# A nanobody against the strand face of an *Aureobasidium* cupin-domain protein

The most distinctive feature of this site is an exposed tryptophan on a strand of the target, a broad aromatic surface with charged residues nearby. The target is a Cupin 2 conserved barrel domain-containing protein from *Aureobasidium*, and the binder is a nanobody. All structures and outcomes given here are computed predictions; no binding was measured in an assay.

Target sequence: MAPKSRKEAEAEVRGWGFSHVFTWTDRPNAHYPPHTHAGVTTHLVLKGSLTLTYPDDPDPRKEQCHVGDRFDVDANKCHEVWIGPEGCTYVIGE

Starting nanobody sequence: QVQLQESGGGLVQAGGSLRLSCAKSGRSSGIKIMGWFRQAPGKEREFVAAIIWLIGSTNYADSVKGRFTILRDKGMNTAYLQMNSLEPEDTAVYYCAAFRNMVDDKFEEAFWGQGTQVTVSS

Predicted structure:
């Protein structure tokens, strides 16, 4: 499947109903320790990869996200993220 | 238009600490990210740190990771850069920035402060 352009991906996320849509790039191997934030957020991967886990779930599993994958984080849901070796660029909706 | 005012720069001895502040004022509804950049004499401006304003996610240049911390206080409309274990190589003009997007190393719709000098003596 061909990669979406940033403009197309941002439009898609707006179509999902998010009012604040922007693009963010993490550097290779960045690590976000377990954390929360207010409000639901969505993420659509444009380049690179990341690994996501929900450490407070009863049996937490790591989920890999690659180009074209979407993941949402519920308001106040604890999550942890590892950015892949090529970095990761993704559209955020909030 | 958003306006950015840096403060807290100065002269400090190697191994010391310094805290920079960047107050934003004016219209900031399109701003999603704040960051710090620096420019040493004869070099291009380089990324130091960035924070997603609402959710607090951070990113750091490798050269400062573990020594510098970017923080924000939403109530005060202010970003900070806490700089510890300073080295002479950290000497630069430090710029606060506010922007909508961070795509790779490119920043869109960026607004820049006027810069504050940090000088680290050996």
């Amino acid at each position: 499947m061909a990669p979406k352009s940033r403009k197309e991906a941002e439009a898609e996320v707006r179509g999902w109903g998010f009012s604040h849509v922007f693009t963010w790039t993490d550097r290779p191997n960045a690590h976000y320790p377990p954390h929360t934030h207010a409000g639901v957020t969505t993420h659509l991967v444009l380049k690179g990869s990341l690994t996501l886990t929900y450490p407070d779930d009863p049996d937490p599993r790591k989920e890999q996200c690659h180009v074209g994958d979407r993941f949402d984080v519920d308001a106040n849901k604890c999550h942890e993220v590892w950015i892949g070796p090529e970095g990761c660029t993704y559209v955020i909706g909030e | 238009q958003v306006q950015l005012q840096e403060s807290g720069g100065g002269l400090v001895q190697a191994g010391g600490s310094l805290r920079l502040s960047c107050a934003k004022s004016g219209r900031s509804s399109g701003i999603k990210i704040m960051g710090w950049f620096r420019q040493a004499p004869g070099k291009e401006r380089e990324f130091v740190a960035a924070i997603i304003w609402l959710i607090g996610s951070t990113n750091y240049a490798d050269s400062v990771k573990g020594r510098f911390t970017i923080l924000r206080d939403k109530g005060m409309n202010t970003a900070y850069l806490q700089m510890n274990s300073l080295e002479p190589e950290d000497t630069a003009v430090y710029y606060c920035a506010a922007f909508r997007n961070m795509v790779d190393d490119k920043f869109e719709e960026a607004f820049w402060g006027q810069g504050t000098q940090v000088t680290v003596s050996s």

Numbering runs sequentially along each chain as shown. The tryptophan is the target's Trp24. In the starting model, the binder's Ile33, Ala50, Ile52, Asn59 and Met102 all packed against it. Around this center, the target offered apolar and aromatic side chains (Phe22, Tyr32, Ile92), bases (Arg6, Arg27, Lys47) and an acid (Glu94). The binder's CDR3 ran beside the target's Thr23 and Thr25, joined to them by backbone hydrogen bonds, and its acids Asp104, Asp105 and Glu108 paired with Lys47, Arg27 and Arg6. In each trial, substitutions were made in the best design so far, called the working design.

## Trial 1: I52Y

The first trial made the substitution I52Y in CDR2. The variant was inferior by the score, and the starting nanobody remained the working design. Ile52 had packed on the target's Phe22 and Trp24. No reliable placement was predicted for the variant, so Tyr52 cannot be assigned contacts of its own. One inference is that the aromatic ring was too bulky for a place that had held a compact aliphatic side chain.

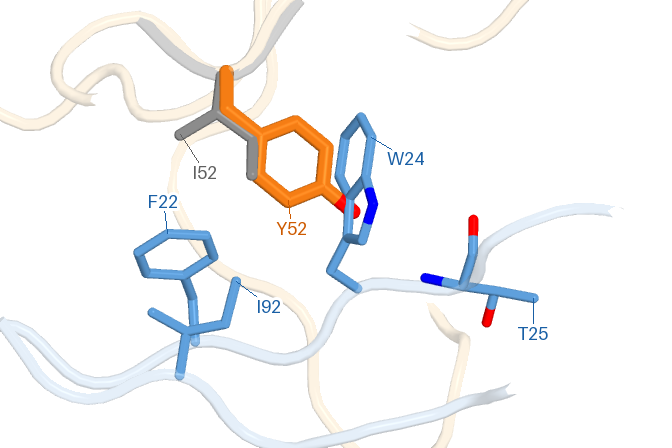
Close-up of I52Y laid onto the earlier design's pose, with the old side chain in gray, the new one in orange and the target's Phe22, Trp24, Thr25 and Ile92 in blue. In every panel, a dashed line is a polar contact in that particular model; the discussion ignores those that don't recur across predictions.

## Trial 2: I55L + S57N + D104E

This trial combined I55L and S57N in CDR2 with D104E in CDR3. Predicted affinity rose by a large margin, and the triple variant became the working design. Ile55 had packed only on the target's His37; Leu55 also reached Thr41 and Ile92. Asn57 kept the contact of Ser57 with Tyr32 and added packing on Trp24. Glu104 preserved the salt bridge to Lys47 and the backbone hydrogen bond to Thr25, while also packing along Lys47. The binder's Asp105 lost its salt bridge with Arg27. Wider contact may account for the gain, but the three changes came together and their shares cannot be separated.

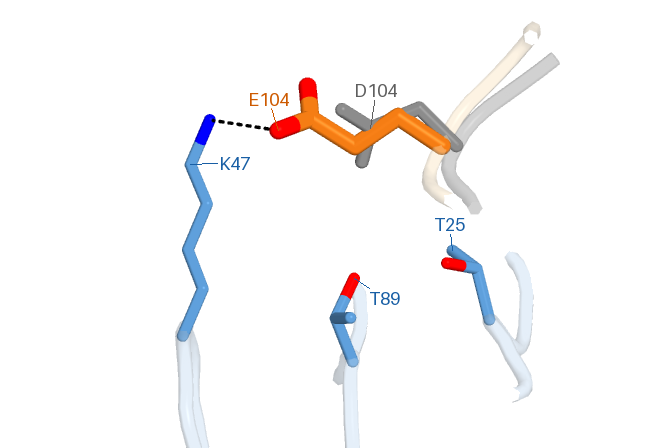
Close-up of D104E, with the target's Thr25, Lys47 and Thr89.

## Trial 3: L54P + L55I + R100P

Here L54P and L55I in CDR2 were joined by R100P in CDR3. The combination was predicted to be strongly deleterious, and the working design was kept. Before the change, Leu54 made only slight contact with the target's Glu94, while Leu55 packed on His37, Thr41 and Ile92. The side chain of Arg100 hydrogen-bonded to the backbone of Val21, although it sat near the like-charged Arg14. The variant had no trustworthy predicted placement, so the new contacts are unknown. Two added prolines may have disturbed the loops, but the trial does not show which substitution did the harm.

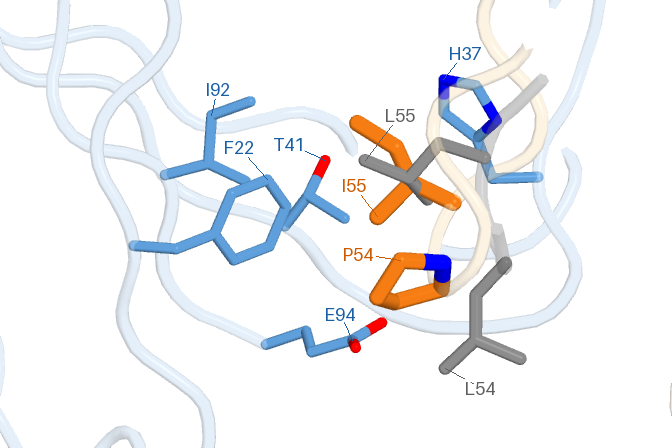
Close-up of L55I and L54P, with the target's Phe22, His37, Thr41, Ile92 and Glu94.

## Trial 4: N59I

Trial 4 tested N59I, near the end of CDR2. Predicted affinity fell sharply, so Asn59 stayed. The side chain of Asn59 had hydrogen-bonded to Arg27 and to the backbone of Thr25 in the target, besides packing on Trp24 and Arg27. Ile59 kept the packing but lost both hydrogen bonds. Other contacts also went: the packing of the binder's Ala50 on Trp24, and backbone hydrogen bonds from its Thr58 to Tyr32 and from its Met102 to Thr25. The likely reason is polarity, since an aliphatic side chain cannot replace the hydrogen bonds of an amide.

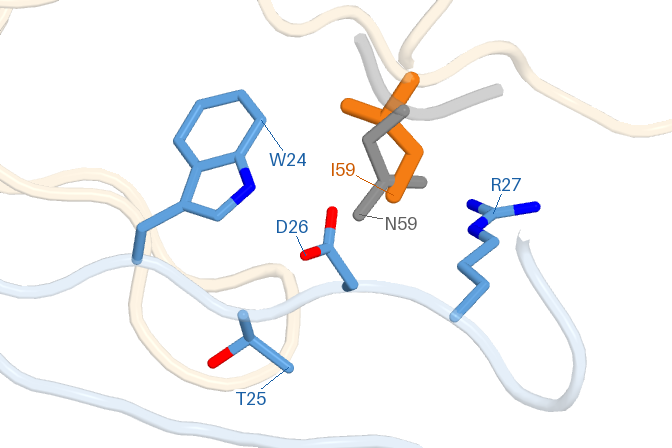
Close-up of N59I, with the target's Trp24, Thr25, Asp26 and Arg27.

## Trial 5: L55P

In this trial, L55P was made alone in CDR2. It was far inferior by the score, and Leu55 was retained. Leu55 had packed on the target's His37, Thr41 and Ile92, whereas Pro55 touched only His37. Two contacts appeared elsewhere, a salt bridge from the binder's Lys32 to Glu94 and a hydrogen bond from its Asn57 to Tyr90, but they did not offset the predicted loss. Proline is smaller than leucine, and the reduced apolar contact is a plausible cause.

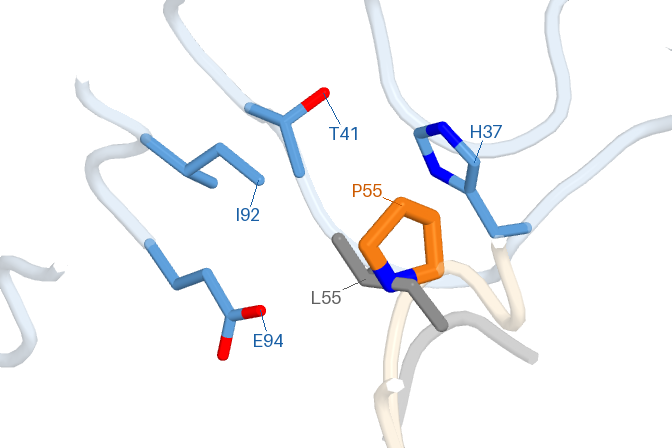
Close-up of L55P, with the target's His37, Thr41, Ile92 and Glu94.

## Trial 6: I52F

CDR2 position 52 was revisited with I52F. The substitution was predicted to be strongly deleterious, and the working design stood. Phe52 still packed on the target's Phe22 and Trp24, and it added Ile92. Its neighbors in the binder shifted, however. Leu55 lost Ile92 and touched Glu94 instead, Asn57 exchanged its packing on Trp24 for a hydrogen bond to His37, Leu54 moved against His20, and Thr58 lost its backbone hydrogen bond to Tyr32. The larger ring may have displaced the rest of the loop, an inference that would also suit the tyrosine tried here earlier.

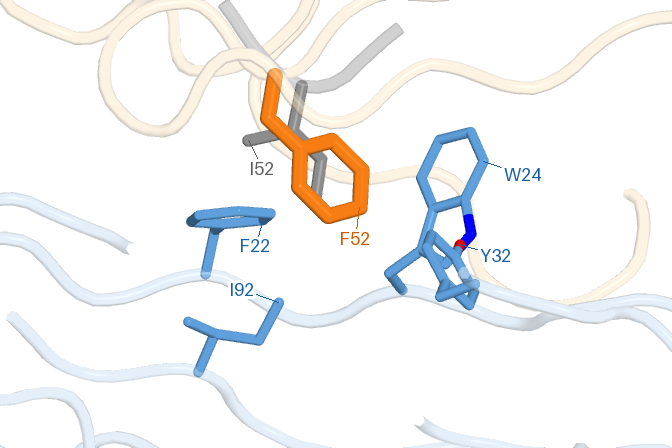
Close-up of I52F, with the target's Phe22, Trp24, Tyr32 and Ile92.

## Trial 7: L54S

The next substitution was L54S in CDR2. Predicted affinity was higher, by a clear but not large step, and Ser54 entered the working design. Leu54 had made little contact with the target's Glu94, while Ser54 formed a hydrogen bond to it. A small polar side chain probably suits a carboxylate better than an aliphatic one does.

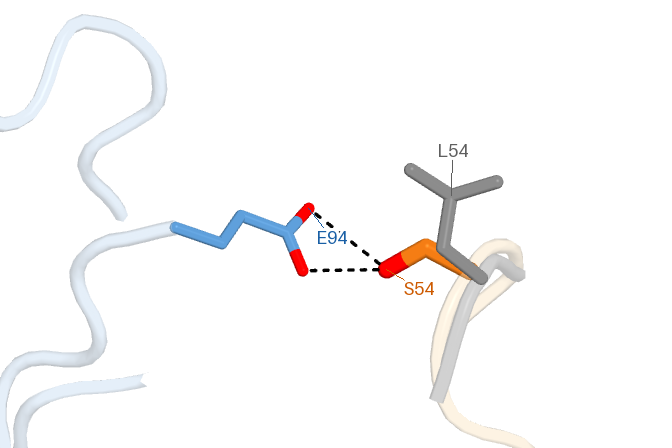
Close-up of L54S, with the target's Glu94.

## Trial 8: L55H

Trial 8 placed histidine at CDR2 position 55, as L55H. Predicted affinity was much lower, and Leu55 was kept. On contacts alone this is surprising: His55 still packed on the target's His37, Thr41 and Ile92, and it gained a hydrogen bond to Glu94. The listed contacts therefore do not explain the result. Histidine's greater polarity, at a place where leucine had made apolar contact, is one possible reason.

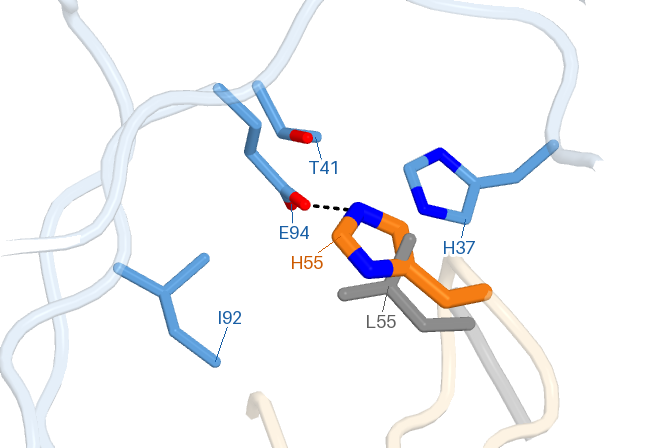
Close-up of L55H, with the target's His37, Thr41, Ile92 and Glu94.

## Trial 9: M102L

This trial moved to CDR3 with M102L. The substitution was superior by the score, again by a clear margin, and Leu102 was carried forward. The contacts were the same before and after: packing on the target's Trp24 and backbone hydrogen bonds with Thr23 and Thr25. They do not account for the gain. Leucine is less flexible than methionine and may pay a smaller cost when held against the tryptophan, but that remains an inference.

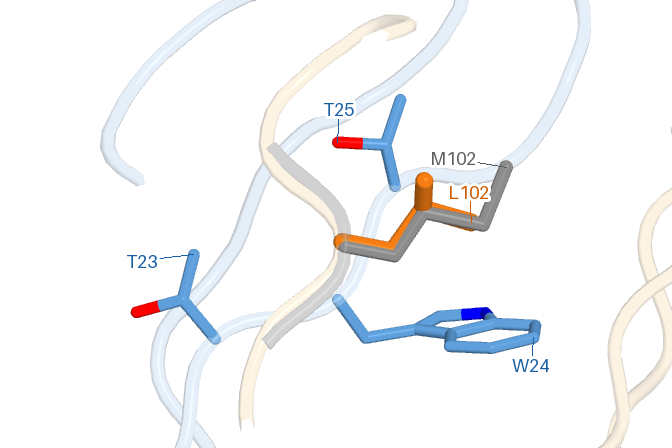
Close-up of M102L, with the target's Thr23, Trp24 and Thr25.

## Trial 10: K32R

In CDR1, K32R exchanged one basic side chain for another. It was predicted to be neutral, and the working design kept Lys32. That lysine had packed on the target's Phe22 and hydrogen-bonded to His20. Arg32 packed on both residues and formed a salt bridge with Glu94. Elsewhere, the binder's Asp62 gained a salt bridge with Arg27, while its Arg100 lost the hydrogen bond to the backbone of Val21. Gains and losses may have roughly balanced, with the positive charge preserved throughout.

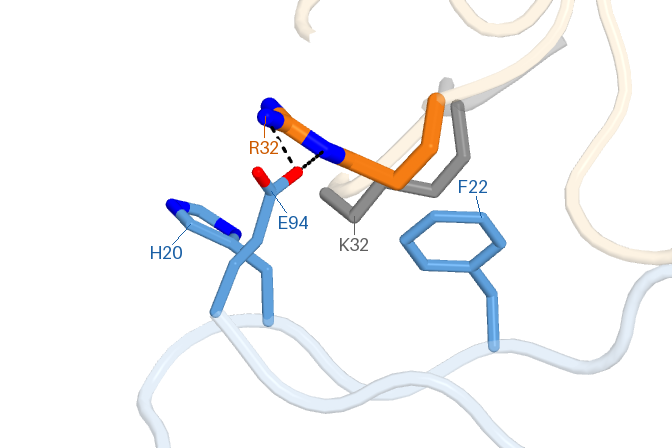
Close-up of K32R, with the target's His20, Phe22 and Glu94.

## Trial 11: A50L + T58M + L102N

Two CDR2 substitutions, A50L and T58M, were combined with L102N in CDR3. The set was far inferior by the score and was not adopted. Leu50 still packed on the target's Trp24, as Ala50 had, and Met58 gained a backbone hydrogen bond to Tyr32. Asn102 kept the backbone hydrogen bonds and added one from its side chain to the backbone of Thr25, but it no longer packed on Trp24. The binder's Asn57 also lost Trp24, and its Asn59 and Tyr60 each lost a hydrogen bond to Arg27. Weaker packing around the tryptophan may have contributed, though no single substitution can be blamed.

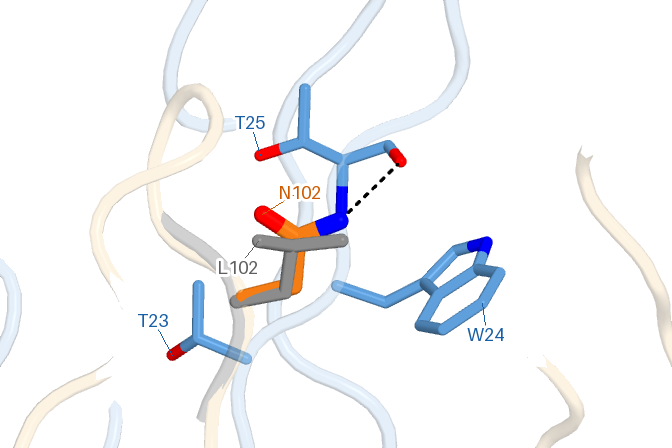
Close-up of L102N, with the target's Thr23, Trp24 and Thr25.

## Trial 12: A50G + S54R + R100E

This trial joined A50G and S54R in CDR2 to R100E in CDR3. Predicted affinity fell by a large margin, and the working design was unchanged. Gly50 had little left to press against the target's Trp24. Arg54 packed on Glu94 and replaced the hydrogen bond of Ser54 with a salt bridge. Glu100 lost the side-chain hydrogen bond of Arg100 to the backbone of Val21, and made only slight contact with Phe22. In the binder, Leu55 gained contact with Glu94, but Lys32 lost its hydrogen bond to His20 and Asn57 its packing on Trp24. The new salt bridge evidently did not compensate for the whole set of changes, whose separate effects are unknown.

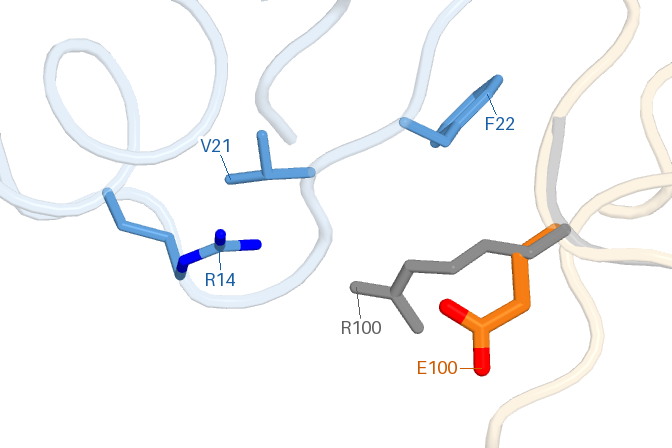
Close-up of R100E, with the target's Arg14, Val21 and Phe22.

## Trial 13: L55F

Phenylalanine was tried at CDR2 position 55, as L55F. The substitution was predicted to be strongly deleterious, so Leu55 remained. Phe55 kept every contact of the leucine, with the target's His37, Thr41 and Ile92, and added Glu94. The contact pattern alone does not explain so large a fall. The ring may simply be too big for the space that leucine filled.

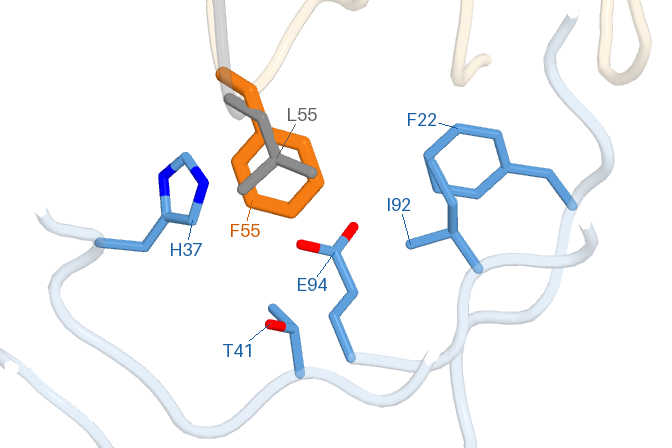
Close-up of L55F, with the target's Phe22, His37, Thr41, Ile92 and Glu94.

## Trial 14: E104W

In CDR3, E104W replaced an acid with a large aromatic side chain. Predicted affinity was lower, though not drastically, and Glu104 was kept. Glu104 had formed a salt bridge with the target's Lys47 and packed along it. Trp104 packed on Lys47 and Thr25 and retained the backbone hydrogen bond to Thr25, but the salt bridge was gone. An uncharged ring cannot replace that charge pairing, which is the likely reason for the decline.

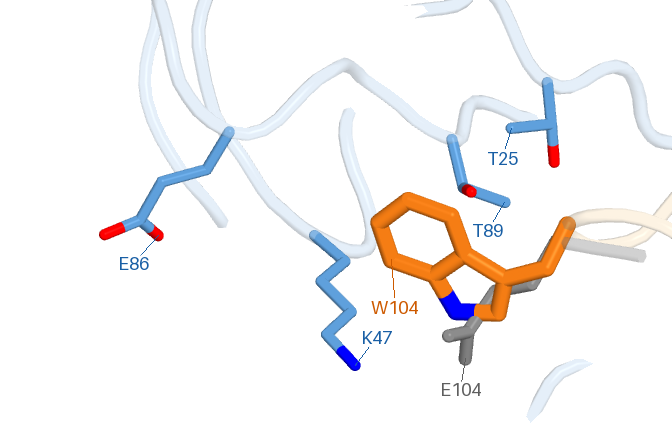
Close-up of E104W, with the target's Thr25, Lys47, Glu86 and Thr89.

## Trial 15: N59D + N101Y + E104N

Trial 15 combined N59D in CDR2 with N101Y and E104N in CDR3. The triple variant was far inferior by the score, and the working design was retained. Asn59 had hydrogen-bonded to the target's Arg27 and to the backbone of Thr25, Asn101 to the backbone of Thr23, and Glu104 had paired with Lys47. The predicted placement was too uncertain to show what replaced these contacts. Losing the negative charge opposite Lys47 may have mattered, but the three effects cannot be told apart.

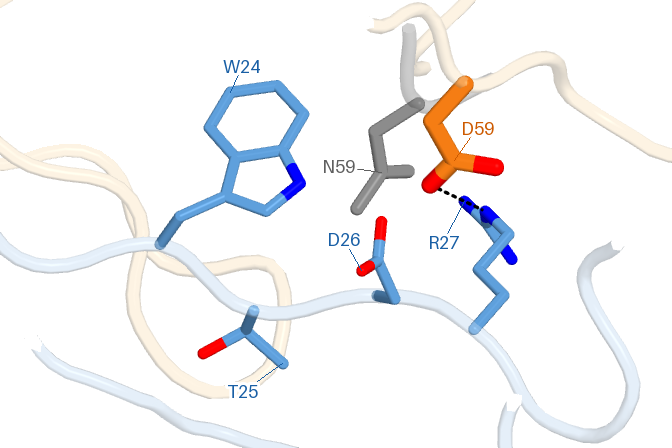
Close-up of N59D, with the target's Trp24, Thr25, Asp26 and Arg27.

## Trial 16: I52F

I52F was tested again, now with Ser54 and Leu102 present in the binder. Predicted affinity again dropped sharply, and Ile52 stayed. The isoleucine packed on the target's Phe22 and Trp24, but this time the phenylalanine variant had no dependable placement to compare with it. The repeated loss is consistent with a ring too large for this position.

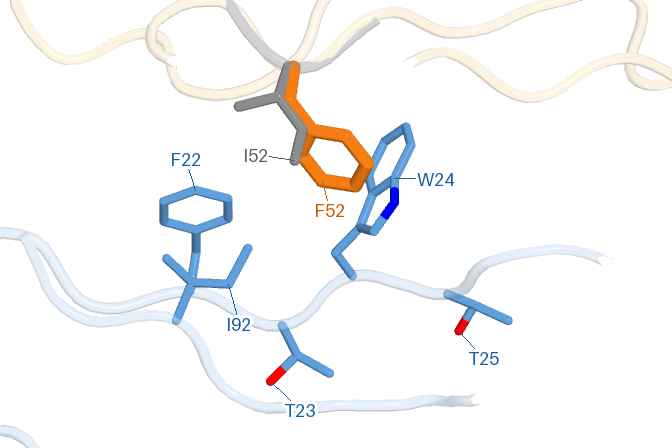
Close-up of I52F laid onto the earlier design's pose, with the target's Phe22, Thr23, Trp24, Thr25 and Ile92.

## Trial 17: I52V + T58V + E104D

Three modest substitutions were combined here: I52V and T58V in CDR2, and E104D in CDR3. Together they were predicted to be neutral, and the working design was left as it was. Val52 kept the packing on the target's Phe22 and Trp24. Val58 gained a backbone hydrogen bond to Tyr32, and Asp104 kept the salt bridge to Lys47 without packing along it. The binder's Asn57 gained a hydrogen bond to Tyr90, while its Val103 lost contact with Arg6. The balance may reflect conserved chemistry at positions 52 and 104, although opposing effects could be hidden within the set.

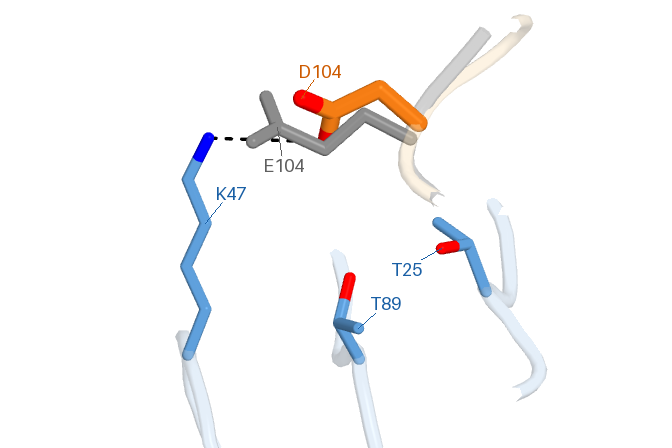
Close-up of E104D, with the target's Thr25, Lys47 and Thr89.

## Trial 18: I33F

The substitution I33F was made in CDR1. It was predicted to be strongly deleterious, and Ile33 was retained. In the working design, Ile33 packed on the target's Trp24. No firm placement emerged for the variant, so the contacts of Phe33 are unknown. Excess bulk beside the tryptophan is a reasonable inference.

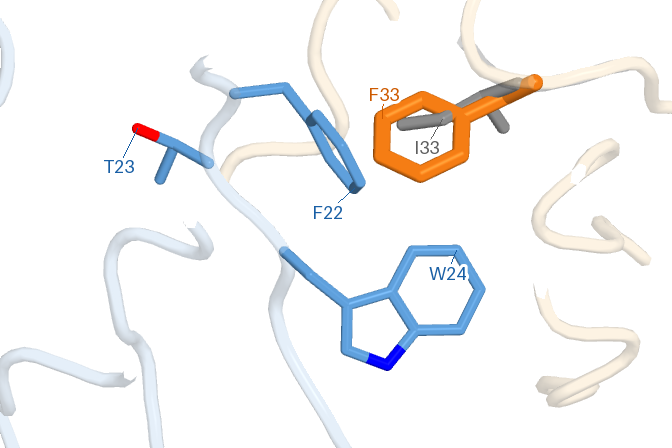
Close-up of I33F, with the target's Phe22, Thr23 and Trp24.

## The best design

The best design overall was the one reached in trial 9. It differed from the starting nanobody by L54S, I55L, S57N, M102L and D104E, and its predicted affinity was far higher.

Final nanobody sequence: QVQLQESGGGLVQAGGSLRLSCAKSGRSSGIKIMGWFRQAPGKEREFVAAIIWSLGNTNYADSVKGRFTILRDKGMNTAYLQMNSLEPEDTAVYYCAAFRNLVEDKFEEAFWGQGTQVTVSS

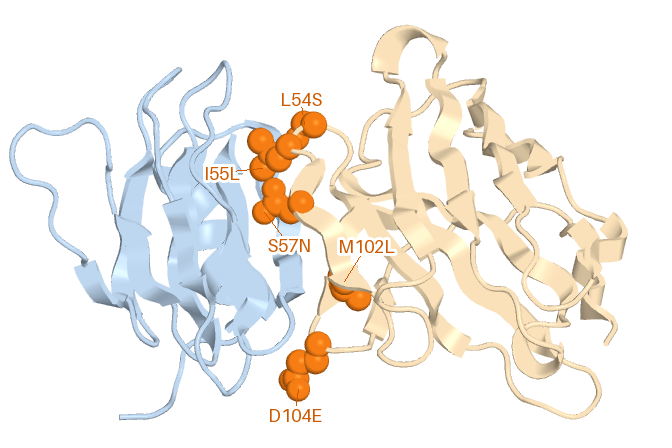
The whole final complex, with the target in pale blue, the binder in pale orange and the side chains that differ from the start shown as orange spheres.

## What this target wants from a binder

The predictions favored compact apolar side chains around the target's Trp24. At binder position 52, isoleucine was preferred to either aromatic residue tried, and valine was tolerated within a neutral set. Isoleucine was also preferred to phenylalanine at position 33, and leucine to methionine at position 102. Alanine at position 50 was part of the best design; leucine and glycine there appeared only in losing combinations.

Position 55 favored leucine, facing the target's His37, Thr41 and Ile92. Proline, histidine and phenylalanine each lost heavily on their own, even where contacts were kept, so a longer contact list was not a reliable guide. Isoleucine was changed only alongside other residues, which leaves its comparison with leucine open.

Polar side chains were favored where they met specific partners. Serine at position 54 suited Glu94 better than leucine did. Asparagine at position 59 was clearly preferred to isoleucine, in keeping with its hydrogen bonds to Arg27 and the backbone of Thr25. At position 104 an acid was favored opposite Lys47: tryptophan lost, and aspartate was tolerated within a neutral set. At position 32, lysine and arginine were predicted to be equivalent.

The predictions advised against added bulk at positions 33, 52 and 55, and against giving up the hydrogen bonds of Asn59 or the charge at position 104. Arg100 and Asn101 were replaced only in losing combinations, so their own importance is unsettled. Val103, Asp105 and Glu108 contacted the target in the final model but were never varied, and their contributions remain untested.